Designing a minibinder against RecO

How can a small protein cover scattered oily side chains while also satisfying the polar groups between them? That is the problem posed by this site on the DNA repair protein RecO from Negativicutes, where helices bearing aromatic and aliphatic residues lie beside loops and a short strand. All structures and outcomes here are computed, and none has been confirmed by experiment.

Target sequence, possibly a single domain: MAQYQTEAILVATRDWGEADKMVTLFSREYGKITAFANGARRPKSPLAGGMQLFTHLDVRLAAGKNYDSVKQCEIKHSFRHVQEDFNCMAYGTFIAELVAELCPERQPEPQVFDLLVEVLIVLSLRNPRMVALAWAWQLLFIMGYYPQFKECVSCGQVLTLPGYFSLTSGGCVCTTCDHNDLLEVSDKIYNFITCLLHIDWKNPVEFTVSGTVLMQTEKILMEYLTHCLDKPLKSMNFIKQVSGVMQSGT

Starting binder, 64 residues: MVISYLYLNGTVEETKRYIREELGMEPDEELVRRYMKFYRKYGGRDDFFFNKPFTLEQMVEAYE

The binder's first three helices lie against the target's helical surface around Phe86, Tyr91 and Phe238. Further along the binder, a short strand and its flanking loops follow the target segment around Phe207. Each trial makes one edit to the current lead, meaning the best binder so far, beginning with the starting design.

What would you expect Tyr35 to Met to do to the strength of binding, if anything?

Result: Probably weaken it, and by a large predicted margin. Tyr35, in the binder's third helix, rests against target Phe86 and Asn87 and hydrogen bonds to the latter. With methionine, the binder cannot be placed reliably. Losing the ring, the hydroxyl or both may be responsible, and the edit is dropped.

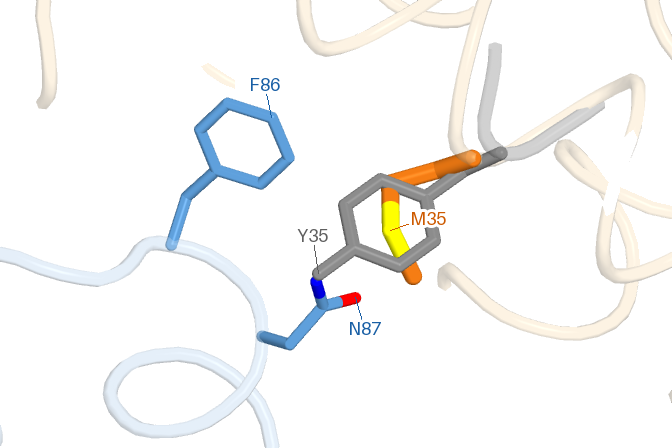
Tyr35 to Met laid onto the earlier pose near target Phe86 and Asn87, with the old side chain gray, the new one orange and target residues blue. In every panel, a dashed line is a polar contact in that particular model; only those that persist from model to model count as bonds in the text.

What is your verdict on Val2 to Ser: tighter, looser or the same predicted binding?

Result: Far looser, as computed. Val2, in the first helix, touches target Ser235 and Ile239, whereas the serine variant has no dependable placement. A polar hydroxyl may be a poor neighbour for the oily isoleucine. Valine stays.

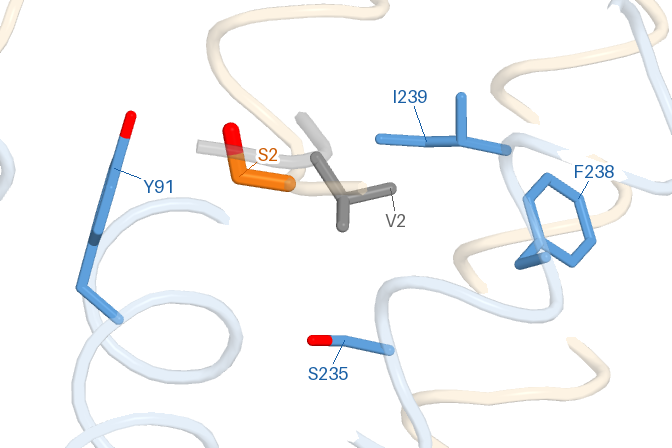
Val2 to Ser on the earlier pose, near target Ser235, Phe238 and Ile239.

Does Asp46 to Arg improve predicted binding to the target?

Result: No, it makes modelled binding much worse. Binder loop residue Asp46 makes a main-chain hydrogen bond with target Gly211, and with arginine the complex becomes uncertain. Arginine could form that same bond, so the contact alone does not explain the loss. Aspartate is retained.

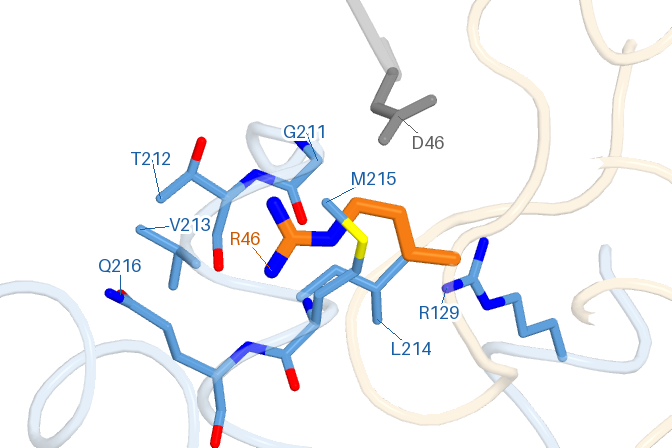
Asp46 to Arg on the earlier pose, near target Arg129, Gly211 and Thr212.

Does the Lys52 to Phe variant retain less predicted affinity than the current lead?

Result: No, it is predicted to hold far more, and it becomes the current lead. Lys52, in the loop after the binder's strand, only grazes target Leu125, Arg126 and Asn127. Phe52 nestles among target Arg126, Met130, Ile199, Pro204 and Phe207, and pairs its backbone with Phe207.

In the starting design, binder Phe50 occupies this largely hydrophobic pocket, so the strand has shifted along the target. The preceding binder loop gains hydrogen bonds to target Thr212, while binder Tyr35 and Phe48 lose touch with target Asn87 and Leu214, respectively. The gain plausibly reflects both the buried ring and the new alignment.

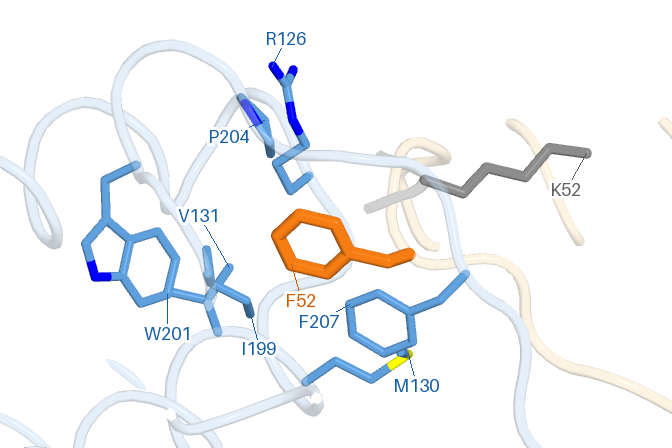
Lys52 to Phe, with the old binder laid onto the new pose, among target Met130, Ile199, Pro204 and Phe207.

Claim: the Phe49 to Glu variant is a better predicted binder than the current lead. Agree or disagree?

Result: Disagree; it is computed to be about equal. Both side chains lie along target Thr208, Val209 and Ser210, and glutamate adds a hydrogen bond to Thr208. This strand position apparently does not need a ring. The current lead is unchanged.

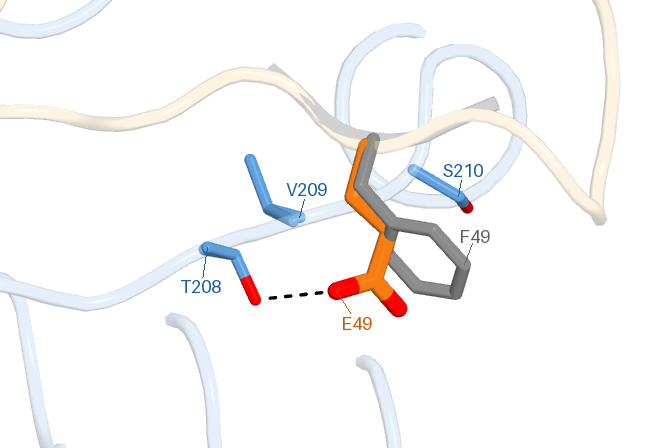
Phe49 to Glu beside target Thr208, Val209 and Ser210.

Could you say whether, after Ile3 to Tyr, the binder is expected to attach better than before?

Result: No, it is expected to attach far less well, so isoleucine stays. Ile3, in the first helix, fits against target Phe86, Ala90 and Tyr91. Tyrosine keeps these neighbours and adds target Asn87, but binder Met1 and Ser4 lose their contacts with Tyr91. The larger ring may disturb how the helix sits.

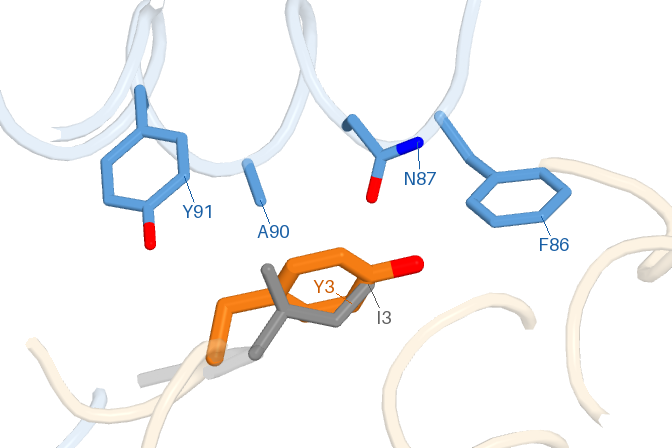
Ile3 to Tyr beside target Phe86, Asn87, Ala90 and Tyr91.

How would you expect Ser4 to Phe to change the strength of binding, if at all?

Result: It is predicted to weaken it. Ser4, in the first helix, hydrogen bonds to target Tyr91 and Arg129. Phenylalanine touches target Arg129 and Met215 but has no hydroxyl, and its added nonpolar contact seems too little compensation. Serine is kept.

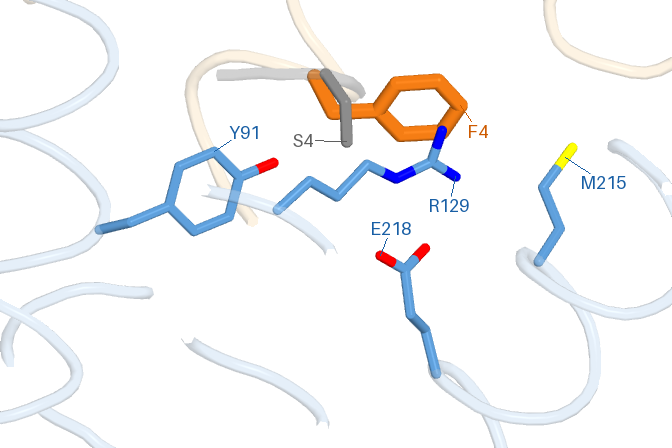
Ser4 to Phe near target Tyr91, Arg129 and Met215.

Is modelled binding tighter, looser or the same with Leu23 to His?

Result: Looser, by prediction. Leu23, in the second helix, covers target Phe86, Met89 and Ala90. Histidine gives up Phe86 and gains a hydrogen bond to target Thr93. This suggests that a new polar bond need not repay a poorer fit to an oily patch. The edit is set aside.

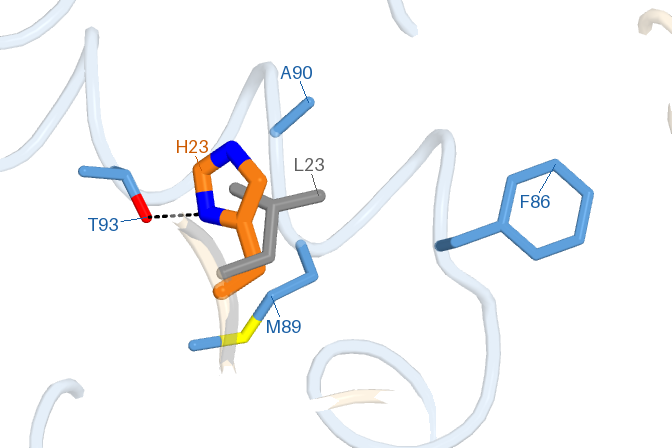
Leu23 to His near target Phe86, Met89, Ala90 and Thr93.

Does Leu8 to Phe improve computed binding?

Result: No, the prediction is roughly neutral. Either side chain reaches from the first helix to target Met215, and the ring finds no further partner. Leucine seems sufficient and remains in place.

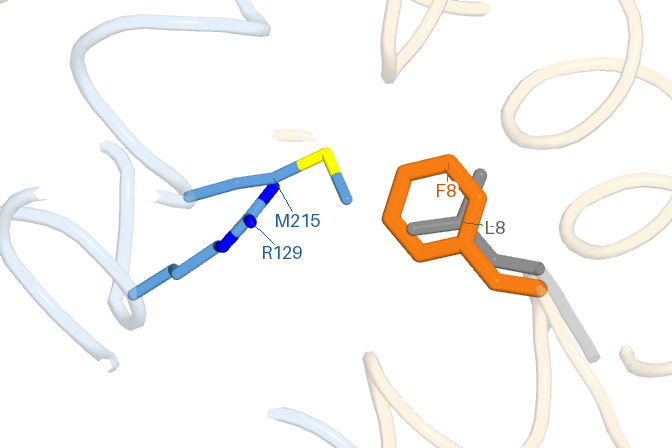
Leu8 to Phe near target Arg129 and Met215.

Does the Asp46 to Leu variant retain less modelled affinity than the current lead?

Result: Yes, it is predicted to retain far less, and it is discarded. In the current lead, Asp46 hydrogen bonds to target Ser210 and makes a backbone hydrogen bond with target Thr212. Leucine yields no trustworthy complex. Since arginine also fares badly, this loop may need a short polar side chain, a negative charge or both.

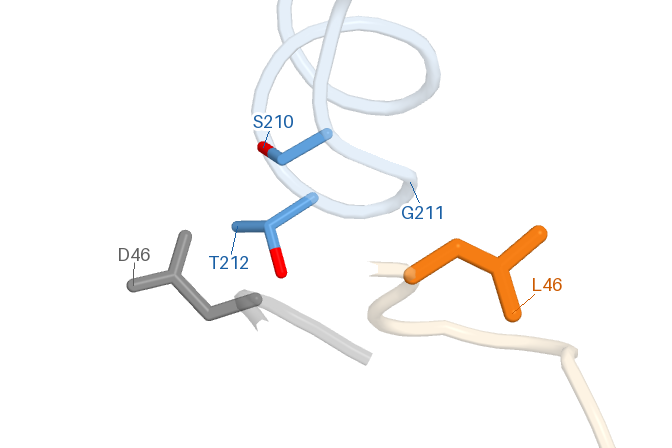
Asp46 to Leu on the earlier pose, near target Ser210, Gly211 and Thr212.

Claim: Phe52 to Asn gives a better predicted binder than the current lead. Agree or disagree?

Result: Disagree; it is computed to bind far worse. Phe52 fills the pocket lined by target Met130, Ile199, Pro204 and Phe207, while the asparagine variant finds no convincing position. Like lysine, a small amide is presumably a poor match for these nonpolar walls. Phenylalanine stays.

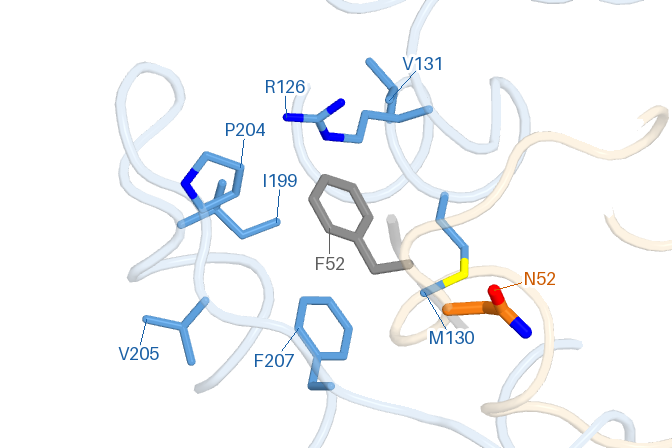
Phe52 to Asn on the earlier pose, among target Met130, Ile199, Pro204 and Phe207.

After Glu21 to Ala, is the binder expected to attach better than before?

Result: No, about as before in the prediction. Neither residue at this second-helix position keeps a consistent contact with the target, which probably explains the indifference. The edit is not carried forward.

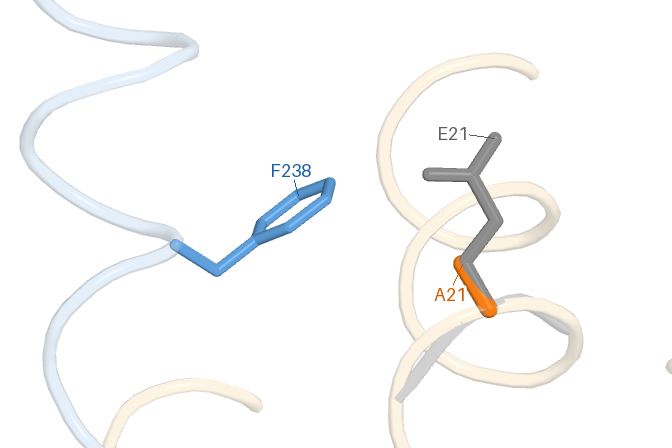
Glu21 to Ala, shown with target Phe238.

What effect, if any, would you expect Arg17 to Lys to have on binding strength?

Result: Probably none, as modelled. Both residues extend from the second helix to target Phe238. Each offers a long chain with a positive tip, so they may do the same job. The current lead keeps arginine.

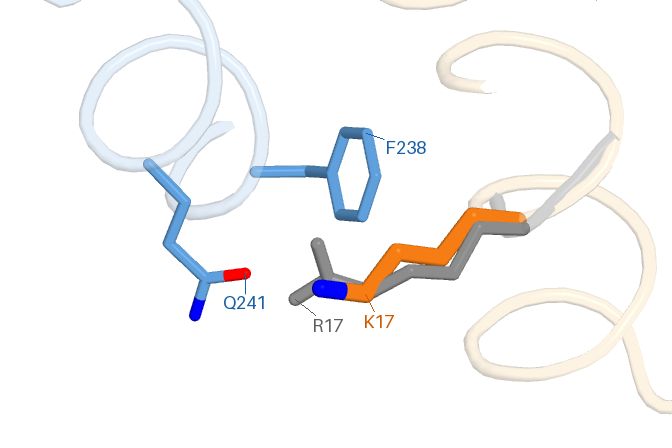
Arg17 to Lys near target Phe238 and Gln241.

What is your verdict on Phe54 to Met: tighter, looser or the same predicted binding?

Result: Tighter, as computed, and this variant becomes the current lead. Both residues at this loop position make a main-chain hydrogen bond with target Asn127. Binder Phe52 now also bonds to the Asn127 backbone, although binder Met1 and Ser4 lose some contacts. Methionine may let the loop settle more comfortably, but its own contacts do not explain the gain.

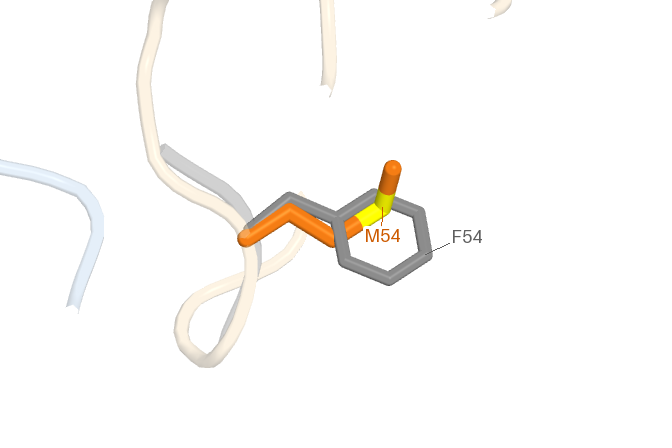
Phe54 to Met, with no target residue close enough to be drawn.

Does Asn51 to Asp improve predicted binding to the target?

Result: No, it is computed to be roughly neutral. Asn51, on the binder's strand, touches target Glu206 and Thr208 and hydrogen bonds to Glu206. Aspartate keeps only the Thr208 contact, so that bond appears dispensable. Asparagine is retained.

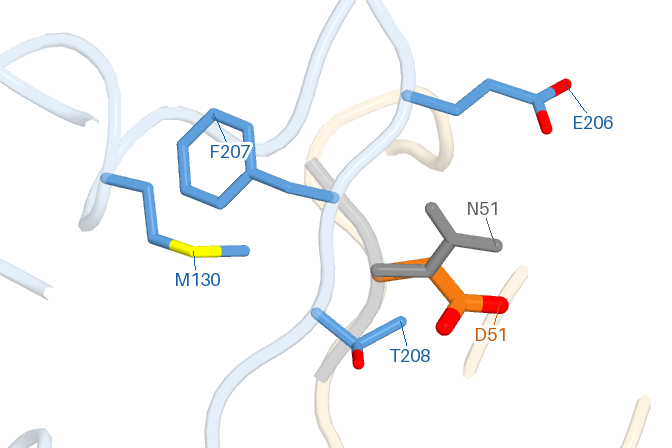
Asn51 to Asp near target Glu206, Phe207 and Thr208.

Does the Asn51 to Phe variant retain less predicted affinity than the current lead?

Result: Yes, far less is predicted, and the edit is dropped. Where asparagine lies against target Glu206 and Thr208, phenylalanine leaves the binder's placement unresolved. Aspartate gives up the hydrogen bond without penalty, so the likelier trouble is a bulky, oily ring in a polar spot.

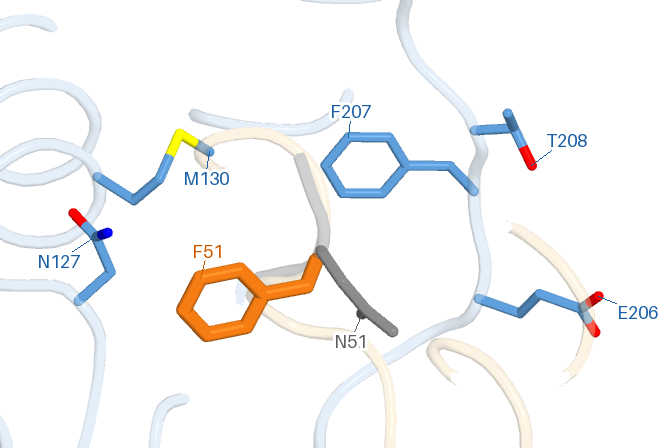
Asn51 to Phe on the earlier pose, near target Asn127, Glu206 and Thr208.

Claim: the Val2 to Ala variant is a better predicted binder than the current lead. Agree or disagree?

Result: Disagree; modelled binding is about equal, and valine stays. Val2 here touches target Ser235, Phe238 and Ile239, while alanine reaches only Ile239. This points to polarity more than size as serine's problem, though serine is tested in an earlier design.

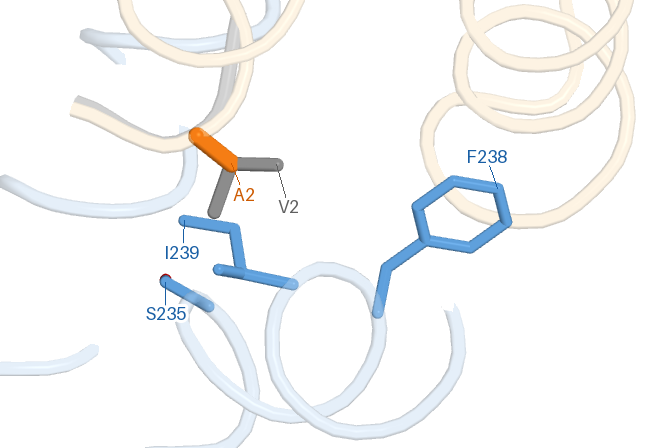
Val2 to Ala near target Ser235, Phe238 and Ile239.

Could you say whether, after Glu22 to Ser, the binder is expected to attach better?

Result: No, it is expected to attach about as before. Glu22, in the second helix, leans on target Phe238, which serine scarcely reaches. That contact seems to contribute little, and the current lead stands.

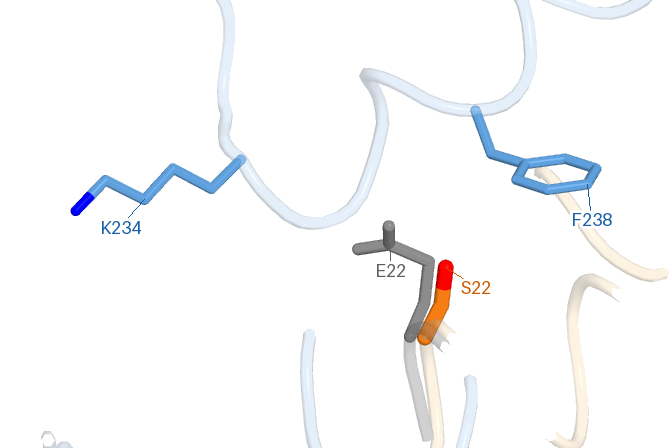
Glu22 to Ser near target Lys234 and Phe238.

The best design overall carries Lys52 to Phe and Phe54 to Met. It is predicted to bind far better than the starting design, and its interface is modelled with confidence.

Final binder: MVISYLYLNGTVEETKRYIREELGMEPDEELVRRYMKFYRKYGGRDDFFFNFPMTLEQMVEAYE

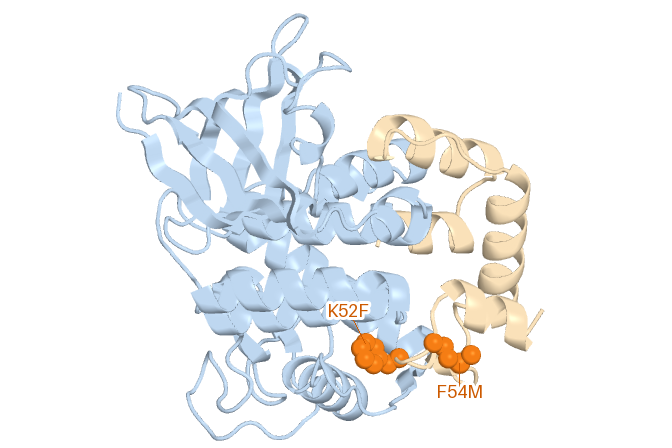
The whole final complex, with the target pale blue, the binder pale orange and the changed side chains, Phe52 and Met54, as orange spheres.

What does this target want from a binder? Along the strand and its loops, the predictions favor phenylalanine at binder position 52, in the pocket formed by target Met130, Val131, Ile199, Pro204 and Phe207, with backbone hydrogen bonds on either side. They favor aspartate at binder position 46, a small polar residue at 51, and methionine over phenylalanine at 54.

On the helical face, they favor a small nonpolar residue at binder position 2, isoleucine at 3 and serine at 4 for its bond to target Tyr91, with binder Leu23 and Tyr35 against target Phe86. Binder positions 8, 17, 21, 22 and 49 each tolerate the one alternative tried.

The predictions argue against polar replacements at binder positions 2, 23 and 52, large rings at 3, 4 and 51, methionine at 35, and arginine or leucine at 46. They favor hydrophobic bulk where the target has a pocket to receive it.